Designing a nanobody against a coenzyme Q-binding START domain

How can one protein hold a surface that is partly oily and partly polar? Hydrocarbon side chains favor close contact away from water, while charges and backbone groups need partners to replace the water they give up. That is the problem posed by this site, made of helix, strand and loop, on the coenzyme Q-binding protein COQ10 START domain-containing protein from Pentapetalae. No binder here was made or tested; all structures and effects on binding are computed.

Target sequence: MYGDISSGNLYNNTTIKRRFLGCGDGEEGGVLSKVYEERLVLGYSPEQLFDVVAAVDLYHGFVPWCQRSEIQKQYPDGSFDAELEIGFKFLVESYISHVELNRPKFLKTTASESNLFDHLINIWEFNPGPVPGSCDLYFFVDFKFQSPLYRQVASVFFKEVVSRLVGSFSERCRLIYGPGVPVIEKSYGEKA

Starting nanobody, 117 residues: QVQLQESGGGLVQAGGSLRLSCKASGIILSLYIMTWYRQAPGKERELVALIFPDGDTLTVDSVKGRFTISRDNVQNTVYLEMNNLKPEDTAVYYCNANNVKRKIEYWGQGTQVTVSS

Modelled complex:
Amino acid sequence: MYGDISSGNLYNNTTIKRRFLGCGDGEEGGVLSKVYEERLVLGYSPEQLFDVVAAVDLYHGFVPWCQRSEIQKQYPDGSFDAELEIGFKFLVESYISHVELNRPKFLKTTASESNLFDHLINIWEFNPGPVPGSCDLYFFVDFKFQSPLYRQVASVFFKEVVSRLVGSFSERCRLIYGPGVPVIEKSYGEKA
Amino acid sequence: QVQLQESGGGLVQAGGSLRLSCKASGIILSLYIMTWYRQAPGKERELVALIFPDGDTLTVDSVKGRFTISRDNVQNTVYLEMNNLKPEDTAVYYCNANNVKRKIEYWGQGTQVTVSS
């Protein structure tokens, strides 16, 4: 195993930047809004990953808790609106997501005018990874719930939801494209 | 005519215990997410604990291990057992019934809990 900095997996999957919990210092309190960001190196190309993420109408088949996903409207610039219905236990809500995209570089989704979210902003950026056929993925989400019920449920389950969400796209890629290329992330100080 | 009637509040010294009751009429409890909220003076109402239709429960971290929500479908009553009470638990406690899919929600009138140091 060719490893960097004592272990070969230091920056392999994640960089967690900041969380905003929305309830003062405690950080464990209820969540009025939340910011999450992560960087991953995945063994699929930017084009491969982009195409899985951009197929919003297929989400109900693999994204956890997504019960319905339908394209509602397409625009001349390639952007579109999708309706998503998310159900977790007995909490069910739908919203319209507006999707802006520039294949294979980025996809940005926003939601407004829903009973669930005051706002939801989600950004995916796809850059070539450290080895051919891999991707350096940047994932960002910023959301604020309207409802105290959803705030408290989210505060308890947020880490599991994000982990399962990220994993679902990786597993979808494996089902569609097969095993990805092997990725062993080198130290940032090491020459490529 | 749906009613949620809270009871069991009162004044208690720190470290003490109380059991709140929420007696429901006009609904079948197991069709609703039943939730206890609380609101301290000058603060926003906050969720404390809930019980899902299937009986699973969720309790916020600030009261985890001290408060327990339960449901008795025969008595049509939801309980909040509160142990090791602290002054910061002082609030009006509200019972809530919510069927999110049907967009039906009911609130009780609240019961005061005061914890003296």

Numbering runs sequentially along each chain and follows no antibody scheme. Every mutation is in the nanobody, whose binding loops are CDR1, CDR2 and CDR3. Each candidate is built from the best design so far and compared with it.

1. What does changing phenylalanine 52 to tyrosine do in CDR2? The starting design has no reliable placement on the target, so Phe52 has no known partners. The candidate underperforms in silico. It also lacks a dependable pose, leaving no contacts to explain the result.

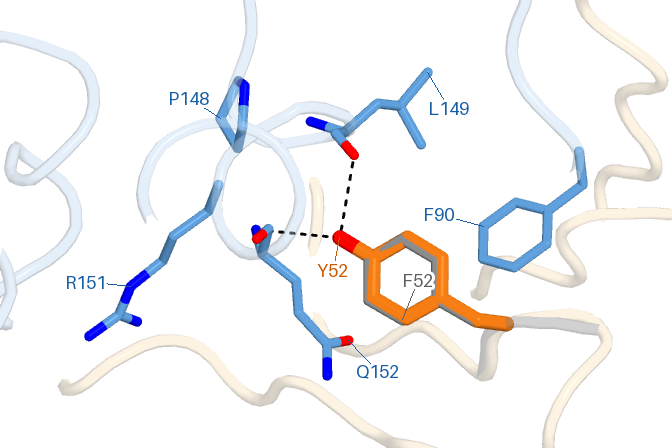
Phenylalanine 52 to tyrosine near the target's Phe90, Leu149 and Gln152, with the old binder laid onto the new pose, the old side chain gray, the new one orange and target residues blue. Here and below, any dashes link polar atoms that lie close in one sampled model; the description keeps to bonds found in a majority of the models.

2. How about valine 100 to serine, in CDR3 of the same unplaced design? The modelled interaction gets stronger, and Ser100 is kept. A credible pose appears, with the serine against the target's Leu91 and hydrogen bonded to its Tyr150 and Val92 backbone. A small polar residue probably suits this spot where strand meets helix.

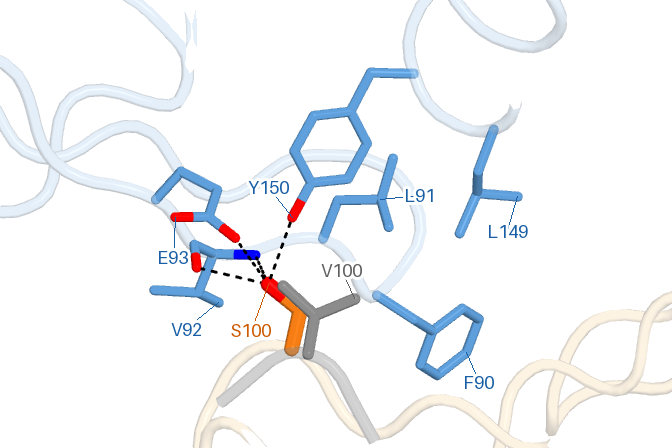
Valine 100 to serine, with the target's Leu91, Val92, Glu93 and Tyr150.

3. With Ser100 in place, what comes of phenylalanine 52 to tyrosine? Phe52 now rests against the target's Lys89, Phe90 and Val153. The mutation is predicted to be deleterious. The pose becomes uncertain, perhaps because the added hydroxyl finds neither room nor a partner.

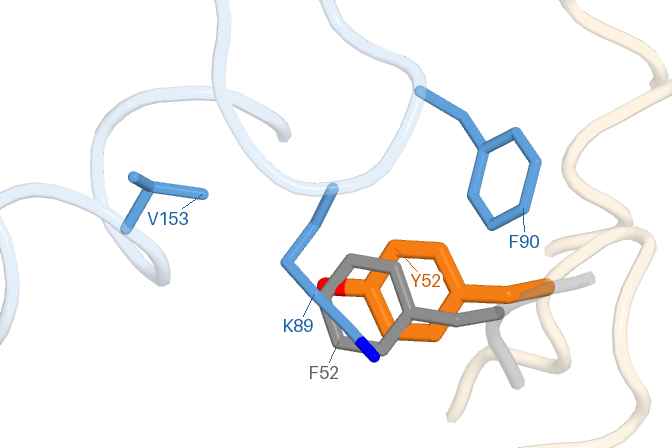
Phenylalanine 52 to tyrosine, with the target's Lys89, Phe90 and Val153.

4. What if CDR2 changes aspartate 54 to phenylalanine? Asp54 lies against the target's Phe90. This candidate is predicted to bind worse, and it has no trustworthy pose. Removing a negative charge near the target's Lys89 may cost more than a new ring can offer.

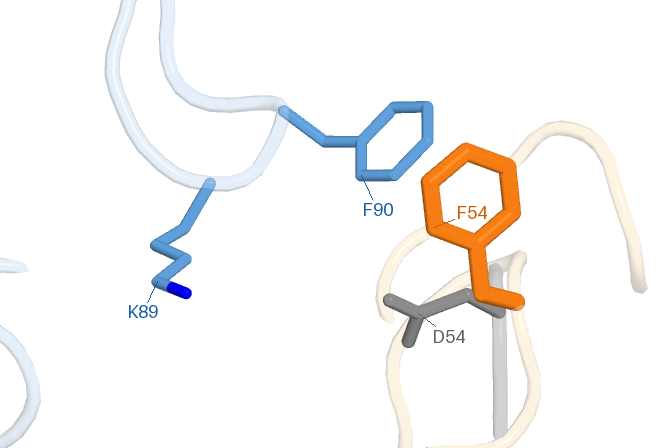
Aspartate 54 to phenylalanine, with the target's Lys89 and Phe90.

5. Does it matter if we change leucine 58 to isoleucine? This CDR2 leucine touches Val153 and Val156 on the target's helix. The mutation is predicted to boost binding and is carried forward. Ile58 keeps both contacts and adds the target's Gln152. The two side chains are isomers, so the gain probably comes from shape, with the earlier branch fitting the helix better.

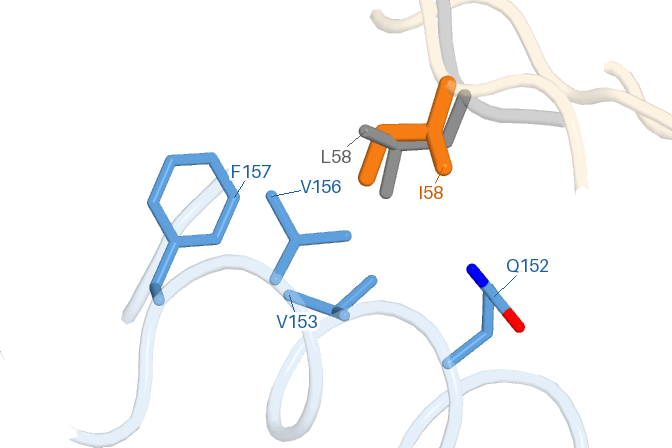
Leucine 58 to isoleucine, with the target's Gln152, Val153 and Val156.

6. What follows from asparagine 98 to tryptophan, in CDR3? Asn98 contacts only the target's Leu149. The candidate outperforms in silico and becomes the best design so far. Trp98 covers the target's Leu149 and Tyr150 and hydrogen bonds to the latter. Elsewhere, the binder's Leu50 reaches Leu149, its Asp54 forms a salt bridge with the target's Lys89, and its Lys103 hydrogen bonds to the target's Val92 backbone. The broad indole ring seems to help seat the whole interface.

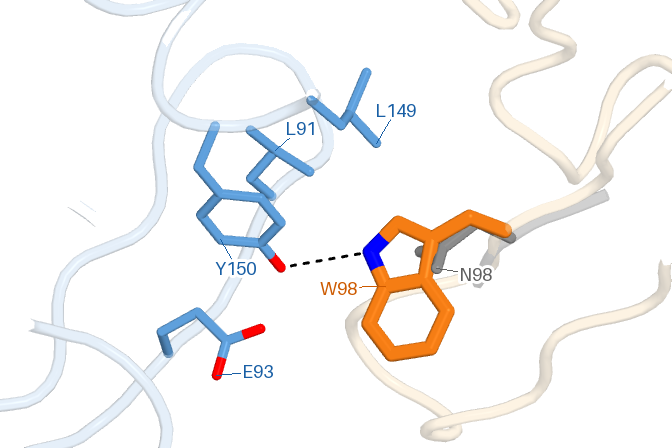
Asparagine 98 to tryptophan, with the target's Leu149 and Tyr150.

7. And phenylalanine 52 to tryptophan? Phe52 still sits among the target's Lys89, Phe90 and Val153. The modelled interaction gets weaker. Trp52 retains those partners and adds the target's Leu91, but the binder's Ile33 and Leu50 leave the target's Leu149, and the Asp54 salt bridge breaks. As with tyrosine, the side chain may be too large for its space.

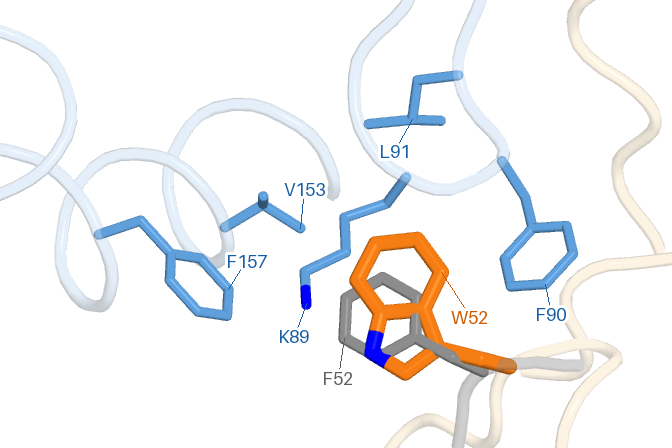
Phenylalanine 52 to tryptophan, with the target's Lys89, Phe90, Leu91 and Val153.

8. What happens on reverting serine 100 to valine? By now Ser100 touches the target's Leu91 and hydrogen bonds to its Glu93, Tyr150 and Val92 backbone. The candidate is predicted to bind far worse. No reliable pose remains, even with Ile58 and Trp98 present, which suggests that the interface depends on serine's compact shape and hydroxyl.

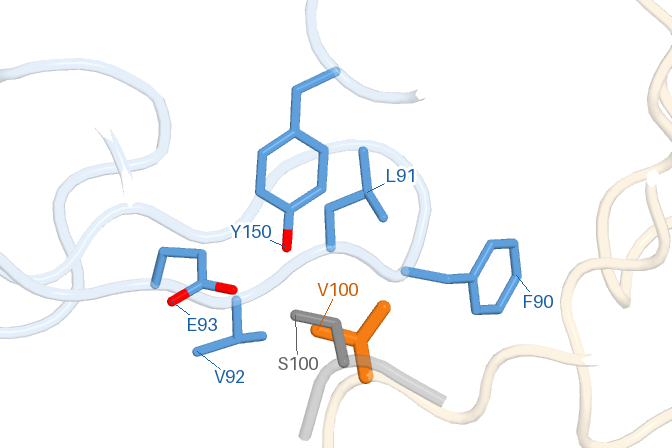
Serine 100 to valine, with the target's Leu91, Val92, Glu93 and Tyr150.

9. Where does leucine 50 to tyrosine lead? Leu50, in CDR2, meets the target's Leu149. The mutation is predicted to diminish binding sharply. The nanobody can no longer be placed with confidence, possibly because a rigid ring cannot fit where leucine does.

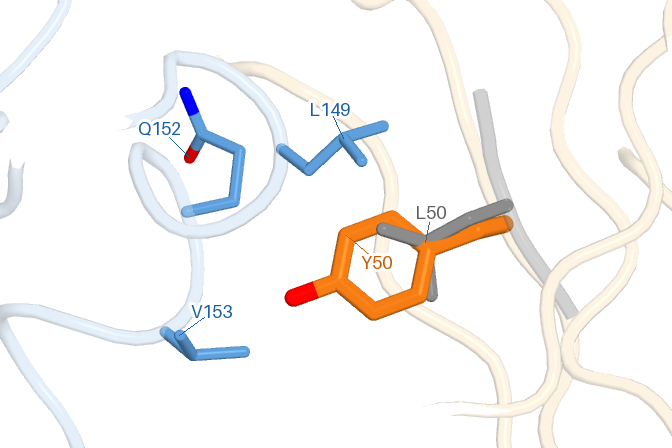
Leucine 50 to tyrosine, with the target's Leu149, Gln152 and Val153.

10. What about leucine 50 to methionine, at that same contact with the target's Leu149? This candidate underperforms in silico. Met50 touches the target's Leu149, Gln152 and Val153, and the binder's Ile58 gains the target's Phe157, yet the binder's Ile33 loses Leu149. The added contacts do not explain the outcome; a side chain longer than leucine may disturb its neighbors.

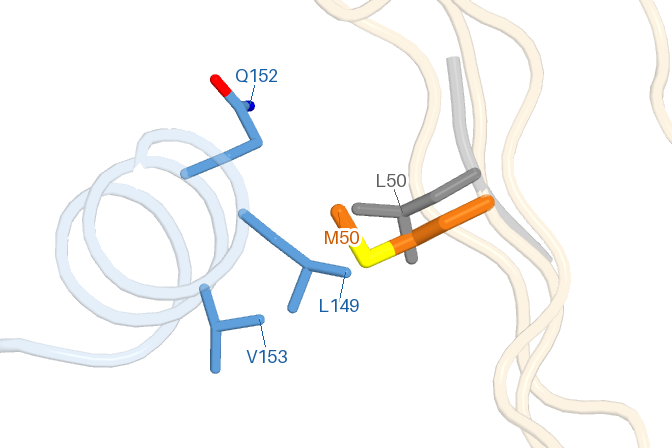
Leucine 50 to methionine, with the target's Leu149, Gln152 and Val153.

11. How does tryptophan 98 to isoleucine fare? Trp98 spans the target's Leu149 and Tyr150, with a hydrogen bond to the tyrosine. The change is predicted to be deleterious. Ile98 only grazes Leu149. Although the binder's Lys101 reaches the target's Val92, the Asp54 salt bridge and the Lys103 backbone bond disappear. Hydrophobicity without tryptophan's reach appears insufficient.

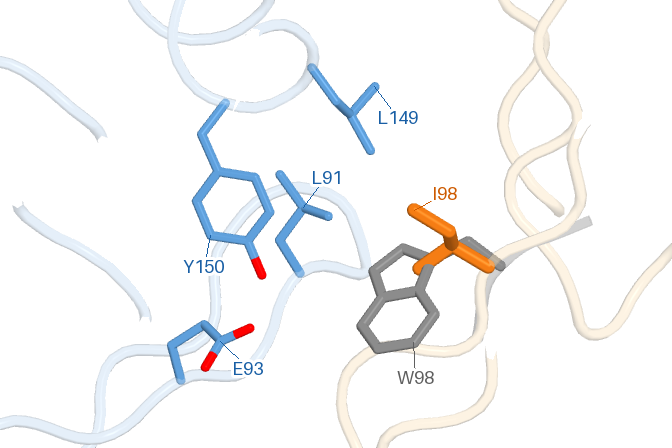
Tryptophan 98 to isoleucine, with the target's Leu149 and Tyr150.

12. What is the effect of serine 100 to tyrosine? Both carry a hydroxyl, and serine bonds to the target's Val92, Glu93 and Tyr150. The modelled interaction gets much weaker. Tyr100 contacts only the target's Phe90, while the binder's Leu50, Ile58 and Trp98 each lose an interaction with the helix. The ring probably carries the hydroxyl too far out.

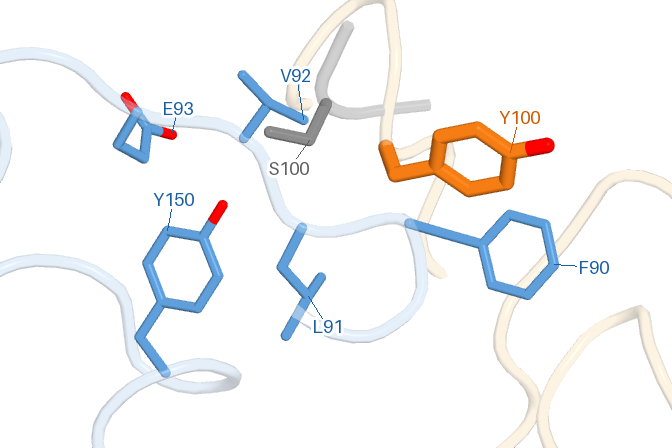
Serine 100 to tyrosine, with the target's Phe90, Val92, Glu93 and Tyr150.

13. What does proline 53 to asparagine do in CDR2? Pro53 leans on the target's Phe90. The mutation is predicted to be neutral, and proline stays. Asn53 makes the same contact, while the binder's Ser100 trades its bonds to the target's Glu93 and Tyr150 for one to the Phe90 backbone. Proline's rigid ring seems dispensable here.

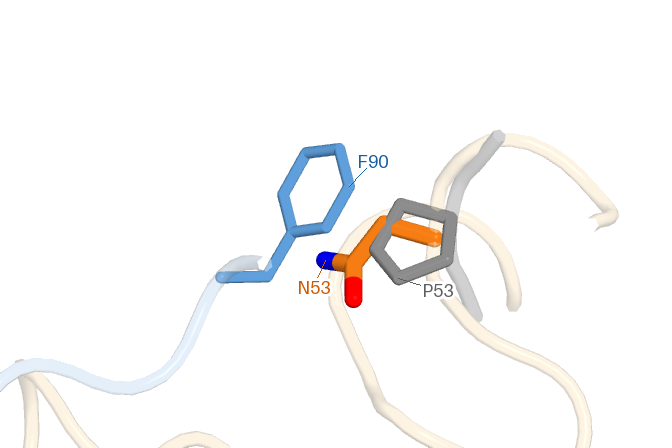
Proline 53 to asparagine, with the target's Phe90.

14. Suppose we change serine 100 to phenylalanine, beside the target's Leu91 and the serine's hydrogen-bond partners? The candidate underperforms badly in silico. Phe100 meets only the target's Phe90. The binder's Asp56 settles against the target's Lys89, but its Leu47, Phe52 and Trp98 each lose an interaction with the helix. Bulk again seems to shift the nanobody.

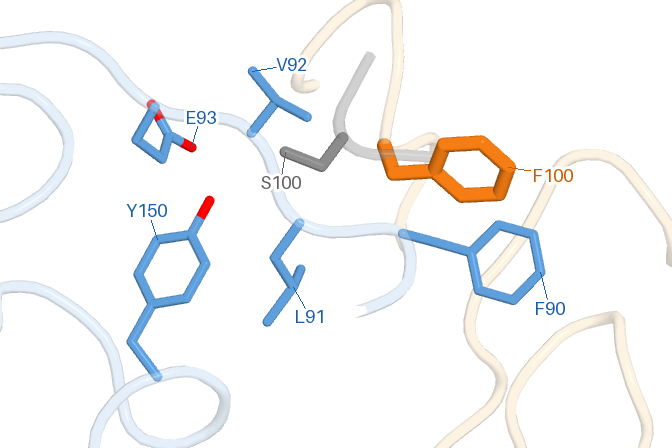
Serine 100 to phenylalanine, with the target's Phe90, Leu91 and Tyr150.

15. What of serine 100 to lysine, given that the target's acidic Glu93 is among serine's partners? The mutation is predicted to be strongly deleterious. Lys100 does form a salt bridge with Glu93, and the binder's Asp56 and Trp98 gain contacts. However, serine's bonds to the target's Val92 and Tyr150 vanish, as do hydrogen bonds from the binder's Trp98 and Lys103 and Ile33's contact with the target's Leu149. One charge pair apparently cannot replace a close-fitting network.

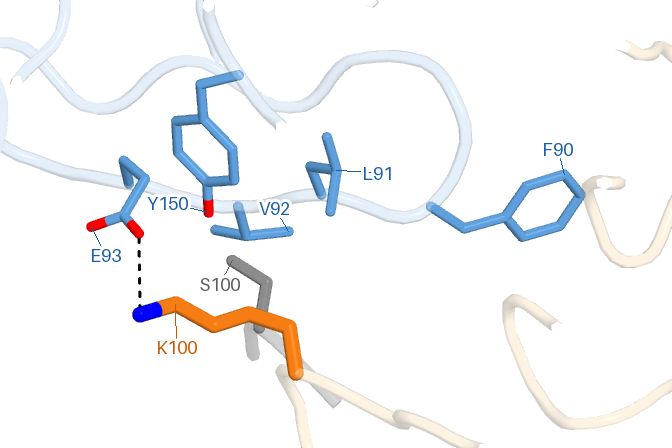
Serine 100 to lysine, with the target's Val92, Glu93 and Tyr150.

16. How does tryptophan 98 to histidine affect a position that engages the target's Leu149 and Tyr150? The candidate is predicted to bind worse. His98 keeps only Leu149, which the binder's Leu50 loses. Ser100 swaps the target's Glu93 and Tyr150 for its Phe90 backbone, and the binder's Lys101 touches the target's Val92. Like asparagine and isoleucine, histidine is probably too small to span both helix residues.

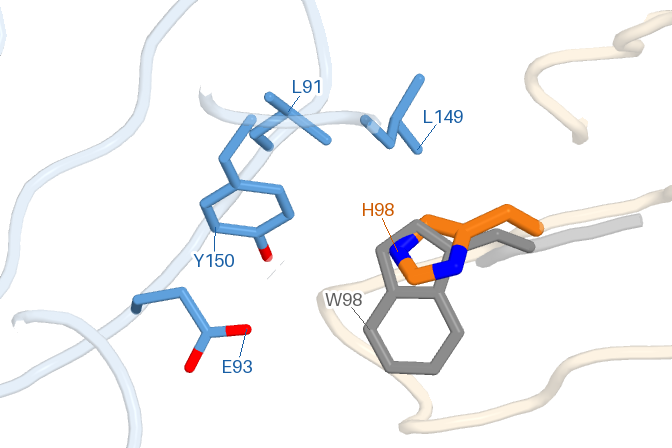
Tryptophan 98 to histidine, with the target's Leu149 and Tyr150.

17. What results from aspartate 56 to glutamate, in CDR2? Asp56 forms a salt bridge with the target's Lys89. The modelled interaction is about unchanged, so aspartate stays. Glu56 preserves that bridge, although the binder's Asp54 loses its own. Either length of acid seems able to reach the flexible lysine.

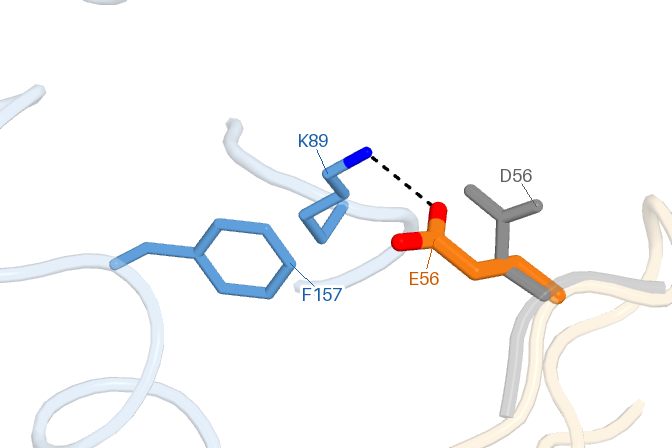
Aspartate 56 to glutamate, with the target's Lys89 and Phe157.

The best design overall combines valine 100 to serine, leucine 58 to isoleucine and asparagine 98 to tryptophan. It is predicted to bind far better than the start, with moderate confidence in the modelled interface.

Final nanobody: QVQLQESGGGLVQAGGSLRLSCKASGIILSLYIMTWYRQAPGKERELVALIFPDGDTITVDSVKGRFTISRDNVQNTVYLEMNNLKPEDTAVYYCNAWNSKRKIEYWGQGTQVTVSS

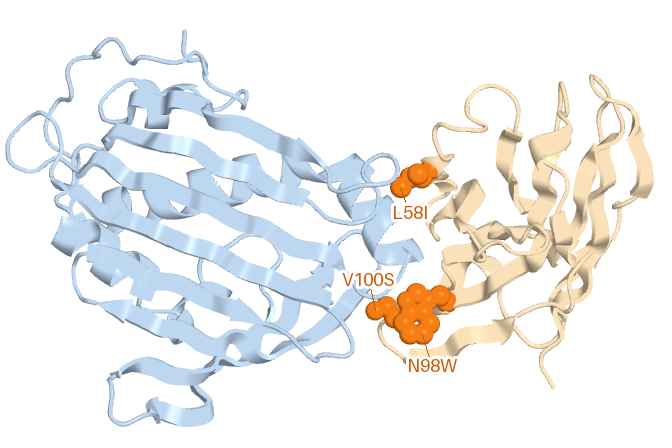
The final complex, with the target pale blue, the binder pale orange and the side chains that differ from the start as orange spheres.

What, then, does this target want? At its strand, the predictions favor a small hydrogen-bonding residue at binder position 100: serine engages the target's Val92 backbone, Glu93 and Tyr150, while the binder's Lys103 also binds Val92 and Glu93. At its helix, they favor tryptophan at binder position 98 and isoleucine at 58, with the binder's Ile33, Leu50 and framework Leu47 gathered around the target's Leu149. At the loop bearing the target's Lys89 and Phe90, they favor phenylalanine at binder position 52 and acids at 54 and 56, with room for glutamate at 56 or asparagine at 53.

The predictions argue against valine, aromatic rings or lysine at binder position 100, smaller residues at 98, longer ones at 50 or 52, and phenylalanine at 54. A mutation's new contacts are worth judging alongside those its neighbors lose.